The target is a Mor transcription activator domain-containing protein from Desulfovibrio vulgaris, possibly a single domain of it. Its binding site lay in the C-terminal half, across helices and adjoining loops.

Target sequence: MMAYRNAAAVLPQHLLEEIQKHVDGAFLYIPRRQEQRRRWGENSPAREEMMRRDAAIVADYLEGERVRSLSERYHLSDKAIYRIIANRK

Starting antibody Fv: VH: EVQLVESGGGLVQPGGSLRLSCAASGFTFRDYVIHWVRQAPGKGLEWVARIGRLRGTTRYADSVKGRFTISADTSKNTAYLQMNSLRAEDTAVYYCARSPMSLDYPGGVIDYWGQGTLVTVSS VL: DIQMTQSPSSLSASVGDRVTITCRASQDVSDEIYNDLAWYQQKPGKAPKLLIYWADKLQSGVPSRFSGSGSGTDFTLTISSLQPEDFATYYCQQYESVPYTFGQGTKVEIK

Modelled complex:
């Protein structure tokens, strides 16, 4: 799981332009290369669910949702929410 | 130079409609949450609406919910506020404003404001 | 909704004075780490300008004579040595929850 990174700062311009043909103005998860070799189910359903939850939390935060609101919605402590946000930096 | 330039204000009768525009320049428009905040003449500030740029989520003050619609067009670097069923209490200067979408900055805080456009709702 | 109440509504002070403005929230606007409170300055006929966020973090480009403090429900903006250009109305804002709400403003006049 990766923190938010500006794609223009990380990717060569020609790759960024290719990505923009499919998706632009969006938050995009880029899997680690080794995940392409994993069988379906090597990441448990619970872990995959948690990863999707964490990405949604970060997107909500970026769009202006405050930590107290996210804490209530996702049933996590404020500390857990800030940990999730920090791990995405 | 960062700019947010509001337009579309004017005089309108109660029950009427107006569409405000906010032309953005000098920054990457899609990286910012856009807000509308209004200020009645001689009064304080009232937050009206915001739109996110990742999922396009909108939020509204209760006083305008169902009557106002915020939108953004990244290709034109422009945000809009469609105002329907206008009332006298909607009379205000309407500011366009932005918040960075950043993990290091609180998303509800406005770091830049336009100069505003006056909307007058009067018979 | 969280109501924000500023005190005083207006004040007059001389250049060089220390000025203190308070802001009280009707509900806690803090989490375990941050206070979701900002301060803005508005001069007549102009748009507001951000001074402080997270209650005590100075926005880039804002003079260091401005400072903020407080937590929970009680917050303070301080101008350590008032300058002629500080004549303005000051607003606090909570961004803990939607709708975001502002204090009624404090008008600072220079004697």
């Amino acid at each position: 799981m990766m923190a938010y990174r500006n794609a223009a700062a990380v990717l060569p311009q020609h790759l960024l332009e290719e990505i923009q043909k499919h998706v632009d103005g969006a938050f995009l998860y880029i899997p680690r290369r080794q995940e392409q070799r994993r069988r379906w189910g090597e990441n448990s359903p619970a872990r995959e669910e948690m990863m999707r939850r964490d990405a949604a939390i970060v997107a909500d935060y970026l769009e202006g949702e405050r930590v107290r609101s996210l804490s209530e919605r996702y049933h996590l402590s404020d500390k857990a929410i800030y940990r999730i946000i920090a791990n995405r930096k | 130079e960062v700019q947010l330039v509001e337009s579309g204000g004017g005089l309108v009768q109660p029950g009427g409609s107006l569409r405000l525009s906010c032309a953005a320049s000098g920054f990457t428009f899609r990286d910012y949450v856009i807000h509308w905040v209004r200020q009645a003449p001689g009064k304080g500030l009232e937050w009206v609406a915001r739109i996110g740029r990742l999922r396009g989520t909108t939020r509204y003050a209760d006083s305008v919910k169902g009557r106002f619609t915020i939108s953004a067009d990244t290709s034109k670097n422009t945000a809009y506020l469609q105002m329907n069923s206008l009332r006298a209490e909607d009379t205000a200067v309407y500011y366009c404003a932005r918040s960075p979408m950043s993990l290091d900055y609180p998303g509800g805080v406005i770091d830049y404001w336009g100069q505003g456009t006056l909307v007058t709702v009067s018979s | 909704d969280i109501q924000m109440t500023q005190s005083p509504s207006s004040l007059s002070a001389s250049v060089g004075d220390r000025v203190t403005i308070t802001c009280r929230a009707s509900q806690d606007v803090s989490d375990e780490i941050y206070n979701d409170l900002a301060w803005y300055q508005q001069k007549p006929g102009k748009a507001p300008k951000l001074l402080i966020y997270w209650a005590d973090k100075l926005q880039s480009g804002v003079p260091s004579r401005f400072s903020g403090s407080g937590s929970g429900t009680d917050f303070t903006l301080t101008i350590s040595s008032l300058q002629p250009e500080d004549f303005a109305t000051y607003y606090c804002q909570q961004y803990e929850s939607v709708p975001y709400t502002f204090g009624q403003g404090t008008k600072v006049e220079i004697k």

Antibody residues are marked HC (heavy chain) or LC (light chain) and numbered sequentially along each chain; unmarked residues belong to the target. The site included acidic D60, E63, E65 and D78, basic R66, R68, K79 and R88, and aromatic Y61 and Y82. Every structure and binding outcome here was computed, and nothing was measured.

Round 1 made the mutation HC R55K in CDR-H2, where arginine packed on A59, formed a salt bridge with D60 and hydrogen-bonded to E63 through its backbone. Predicted binding was improved, and the variant became the parent sequence. Lysine kept all these contacts, so the local picture did not explain the gain, although a distant salt bridge appeared between LC D28 and R68.

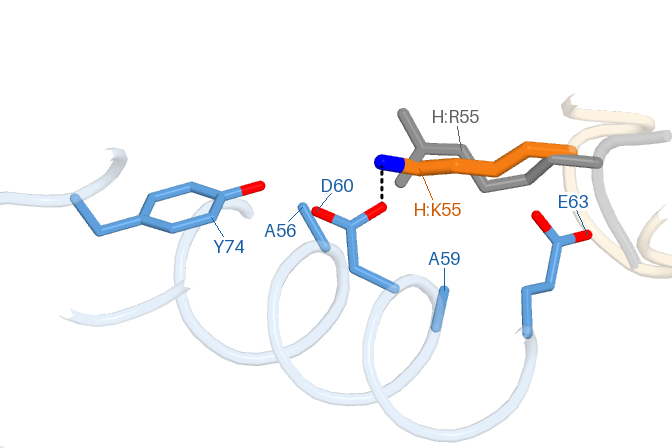
HC R55K beside D60 and E63, with the old side chain gray, the new one orange and target residues blue. These views use one predicted model apiece and draw its polar contacts as dashes; only those that persist from model to model count as bonds in the text.

Round 2 paired HC G52H, at a glycine grazing E63, with LC I33L, at an isoleucine resting on Y82. The variant was predicted to bind far worse, and no reliable pose emerged. Histidine may have crowded CDR-H2, but neither mutation was tested alone.

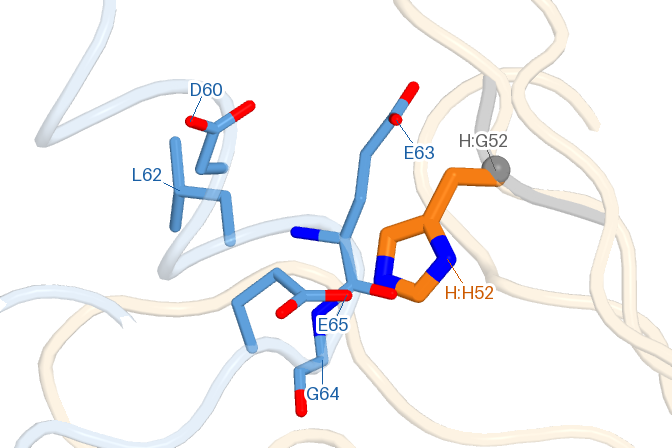
HC G52H near E63, G64 and E65, with the variant laid onto the earlier pose.

In round 3, LC E96D shortened a CDR-L3 glutamate that lightly touched R66 and R68. Predicted binding was reduced. Aspartate formed a salt bridge with R66, but LC D28 lost its bridge to R68, perhaps an unfavorable trade in this background.

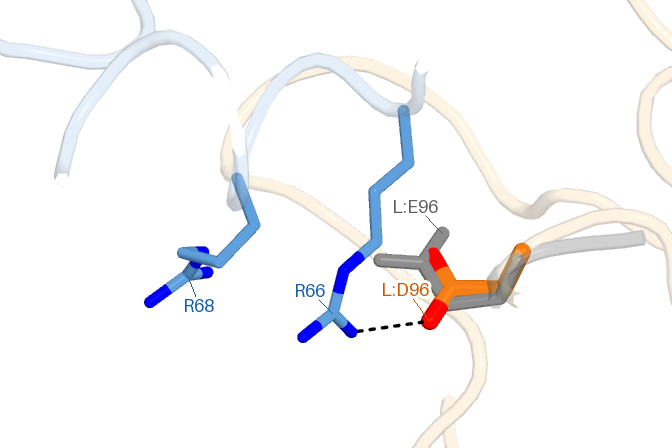
LC E96D with R66 and R68.

Round 4 combined the reversion HC K55R, beside D60, with HC D104E, LC D31Y and LC Y100R. HC D104 had paired with K89, LC D31 had packed on V67 and hydrogen-bonded to Y82, and LC Y100 had brushed G64. This set was predicted to bind worse. HC R55 kept lysine's contacts and LC R100 bonded to the G64 backbone, but HC E104 found no steady partner, and LC Y31 offered only packing. Lost polar contacts, including HC T57 to E63, probably contributed.

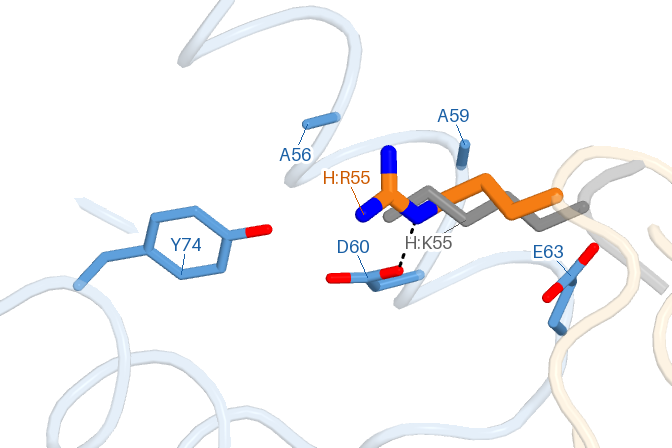
HC K55R near A59, D60 and E63.

Round 5 introduced HC M101V and L103R in CDR-H3, plus LC E32S and E96D. HC M101 had rested on L62, HC L103 on Y61, L62, I85, R88 and K89, and LC E32 on D78, while LC E96 had skimmed R66 and R68. Predicted binding was improved, and all four entered the parent sequence. HC V101 still touched L62, and HC R103 hydrogen-bonded to the backbones of I85 and N87, despite nearby R88. LC S32 replaced an acid facing D78 with a hydrogen-bond partner, and LC D96 now paired with R68. Capping a helix end and easing repulsion were plausible benefits, though no single mutation could be credited.

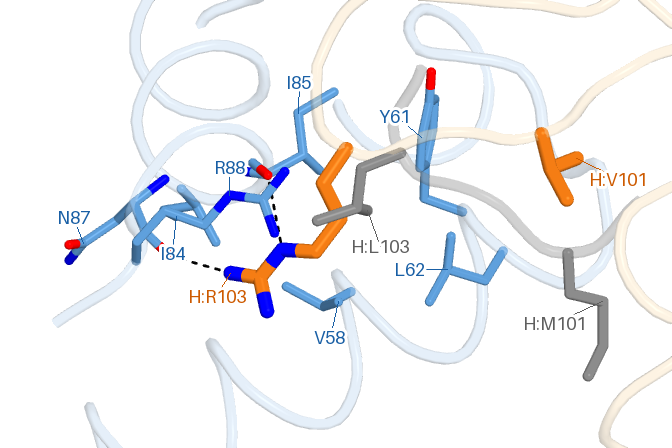
HC L103R and M101V with L62, I85, N87 and R88.

In round 6, HC R103Y and LC D96W put aromatics in place of the arginine bonded to I85 and N87 and the aspartate paired with R68. The pair was predicted to bind worse. Both rings packed on the target, but the backbone bonds and salt bridge vanished, as did the bonds from HC R50 to G64 and HC D104 to R88. Packing apparently could not replace polar contacts here.

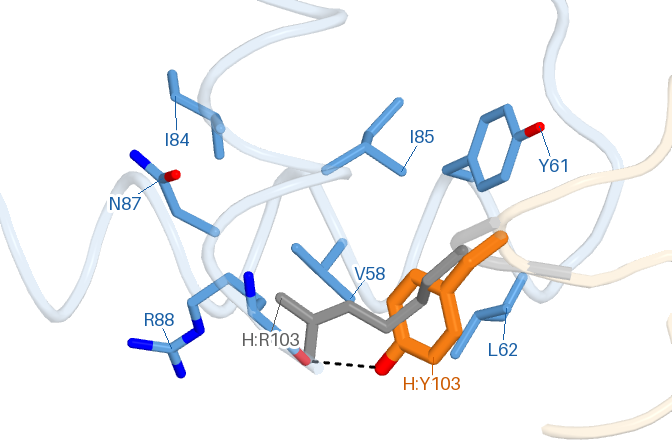
HC R103Y with V58, I85, N87 and R88.

Round 7 tried HC K55R, S102E and G108Y with LC V29I. HC K55 had engaged D60 and E63, the HC S102 backbone had bonded to Y61, and HC G108 and LC V29 had grazed R66 and R68, respectively. Predicted binding was greatly reduced, and the pose shifted. HC R55 lost D60, HC E102 bonded to R88 instead of Y61, and LC I29 made no steady contact. HC Y108 settled on G64 while HC R50 lost G64 and E65, suggesting competition for space.

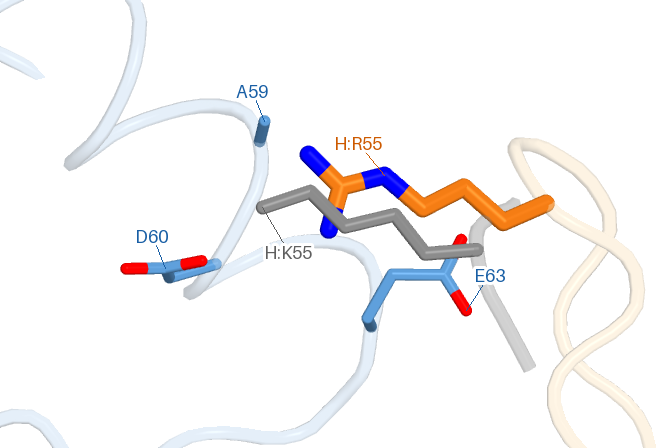
HC K55R with A59, D60 and E63.

Round 8 brought HC R53N and K55R together with LC S32D and I33L. The heavy-chain residues had made backbone bonds to E63, LC S32 had hydrogen-bonded to D78, and LC I33 had packed on Y82. The result was predicted to bind worse. HC R55 and LC L33 kept their partners, but HC N53 hardly reached E63. LC D32 put an acid back beside D78, a likely source of repulsion.

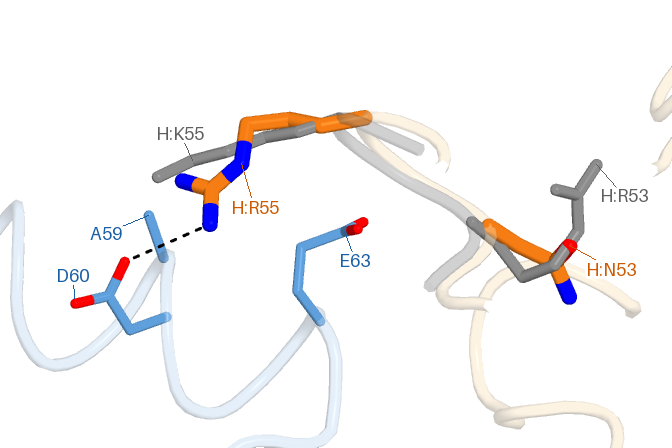
HC K55R and R53N near D60 and E63.

The mutations in round 9 were HC L54I and G107S, and LC Y34R and D96N. HC L54 had lain on L62 and E63, the HC G107 backbone had bonded to Y61 and R66, LC Y34 had touched Y82, and LC D96 had paired with R68. Predicted binding was reduced. HC I54 and LC R34 kept their packing, but HC S107 lost the backbone bonds and neutral LC N96 lost the salt bridge. Either loss could have mattered, as could HC R50 parting from E65.

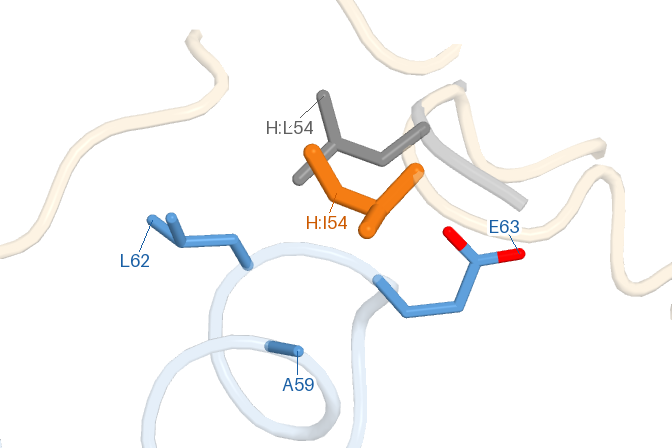
HC L54I with A59, L62 and E63.

Round 10 tested HC R53L, where the backbone bonded to E63, and LC I33Y, where the side chain rested on Y82. This variant was predicted to bind better and became the parent sequence. HC L53 preserved the backbone bond, LC Y33 spanned both K79 and Y82, and HC R103 added a bond to the I84 backbone. The broader aromatic surface may have helped, although its effect was not isolated.

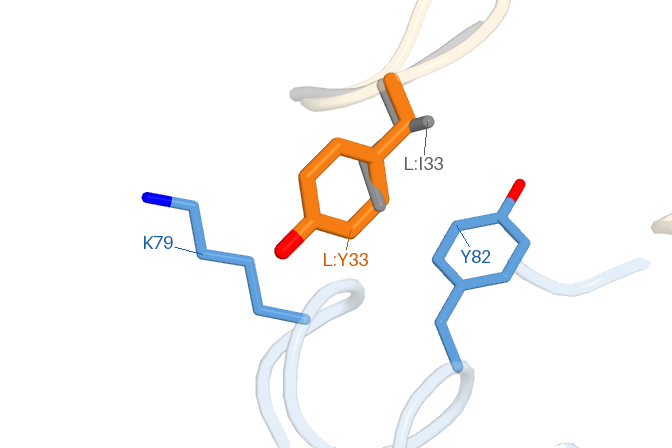
LC I33Y with K79 and Y82.

In round 11, HC P106A replaced a proline that only brushed Y61. Predicted binding was essentially unchanged, so the parent sequence stayed. Alanine made faint contacts with Y61, R66 and Y82, suggesting that the proline ring was dispensable.

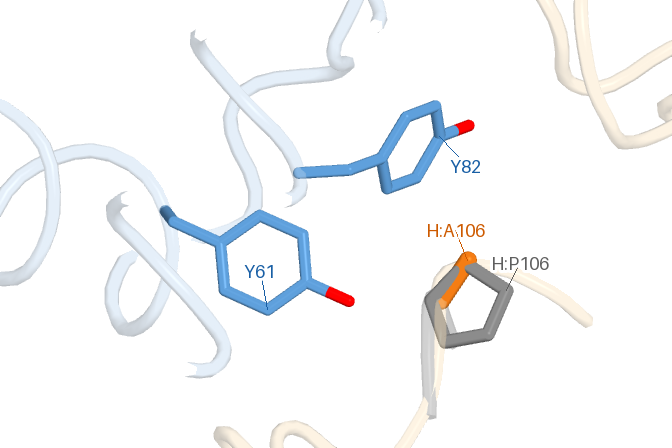
HC P106A near Y61 and Y82.

Round 12 combined HC K55R, R103L and D104S with LC S32D. The old residues had bonded, respectively, to D60 and E63, the backbones of I84, I85 and N87, the R88 side chain, and D78. The combination was predicted to bind far worse. HC R55 held its contacts, but HC L103 merely packed on Y61 and I85, HC S104 had no steady partner, and LC D32 faced a like charge. Weakening both ends of the interface probably compounded the cost.

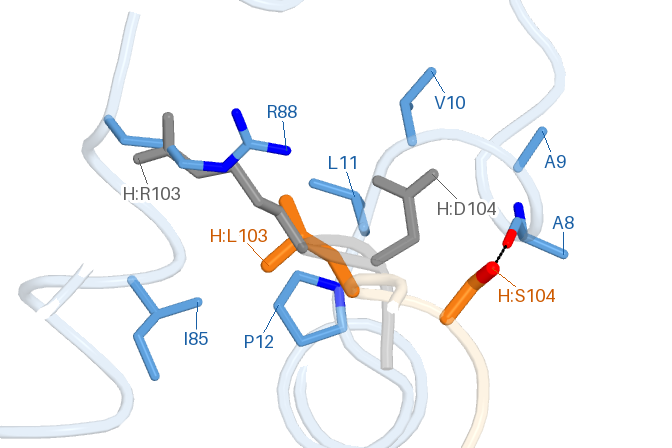
HC R103L and D104S near I85 and R88, with the old binder laid onto the new pose.

Round 13 changed one residue, HC G108E, at a glycine skimming R66. Predicted binding was sharply reduced. Glutamate packed on G64 and R66 without forming a salt bridge, and HC R50 lost G64 and E65. Since tyrosine here had accompanied the same losses, bulk seemed a likelier cause than charge.

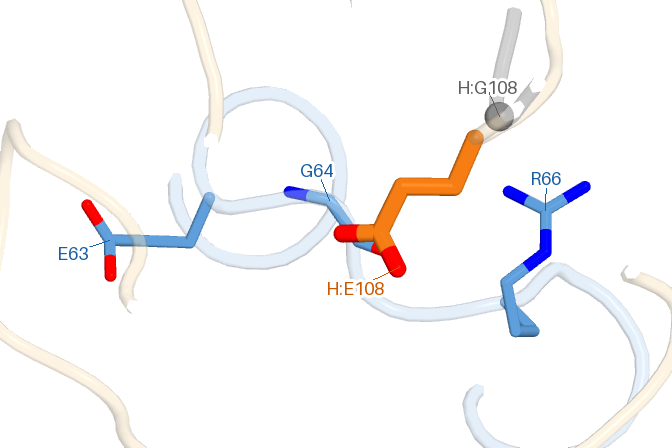
HC G108E with E63, G64 and R66.

Round 14 revisited the proline grazing Y61 with HC P106E. The variant was predicted to bind about as well, and was not kept. Glutamate packed on Y82 while HC D104 lost its bridge to R88, so the effects may have cancelled.

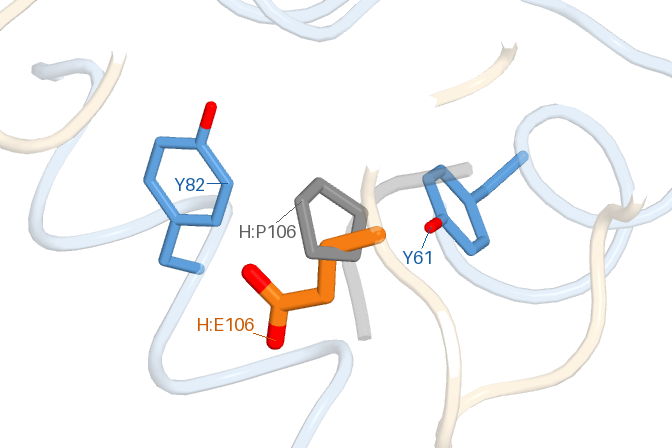
HC P106E near Y61 and Y82.

In round 15, HC V33H altered a CDR-H1 valine lightly touching L62, E63 and G64, and LC Y33Q replaced the tyrosine on K79 and Y82. Predicted binding was much reduced. Histidine bonded to the L62 backbone, but HC R50 again lost G64 and E65, possibly through crowding. Glutamine also gave up K79, leaving the cause uncertain.

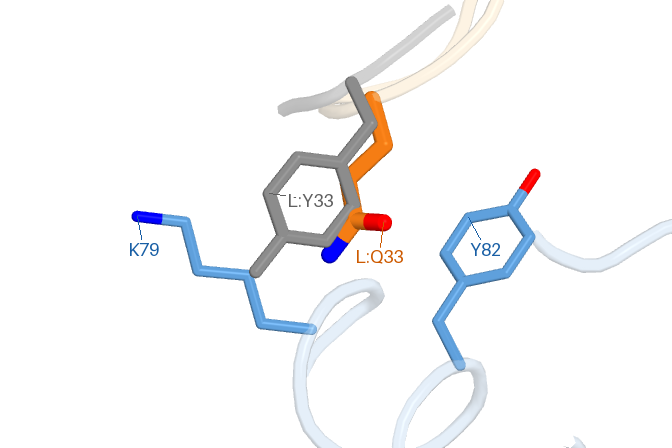
LC Y33Q with K79 and Y82.

Round 16 made HC G56L, whose glycine backbone bonded to E63, and LC S97D, whose serine brushed R66. Predicted binding was about the same, and neither was retained. Leucine kept the backbone bond, and aspartate touched R68 without a salt bridge, apparently adding little.

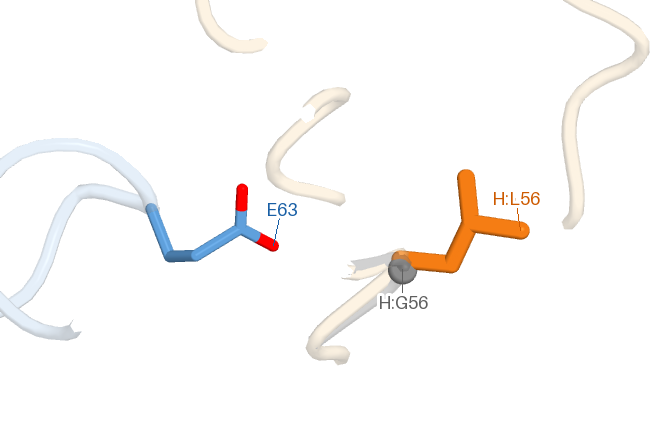
HC G56L beside E63.

The best design was the round 10 variant, carrying HC R53L, R55K, M101V and L103R and LC E32S, I33Y and E96D. It was predicted to bind far better than the start, with a confidently modelled interface.

Final sequence: VH: EVQLVESGGGLVQPGGSLRLSCAASGFTFRDYVIHWVRQAPGKGLEWVARIGLLKGTTRYADSVKGRFTISADTSKNTAYLQMNSLRAEDTAVYYCARSPVSRDYPGGVIDYWGQGTLVTVSS VL: DIQMTQSPSSLSASVGDRVTITCRASQDVSDSYYNDLAWYQQKPGKAPKLLIYWADKLQSGVPSRFSGSGSGTDFTLTISSLQPEDFATYYCQQYDSVPYTFGQGTKVEIK

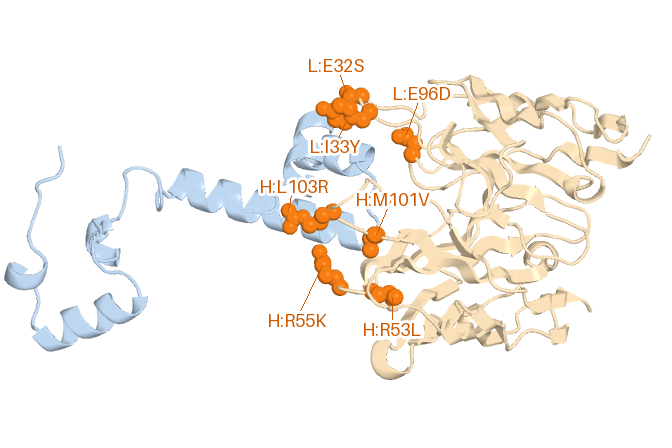
The final complex, with the target pale blue, the binder pale orange and side chains differing from the start as orange spheres.

For this target, the predictions favored a CDR-H2 backbone cradling E63 through HC 53 to 57, lysine at HC 55 facing D60, and HC R50 free to reach G64 and E65. With less certainty, because these mutations came in groups, they favored arginine at HC 103 against the backbone of I84, I85 and N87, a neutral hydrogen-bonding residue at LC 32 beside D78, an aromatic at LC 33 over K79 and Y82, and an acid at LC 96 when it could reach R68. HC 56 and 106 appeared tolerant. The predictions argued against bulk at HC 108 and possibly HC 33 and 52, against an acid at LC 32, and against trading polar contacts for packing alone.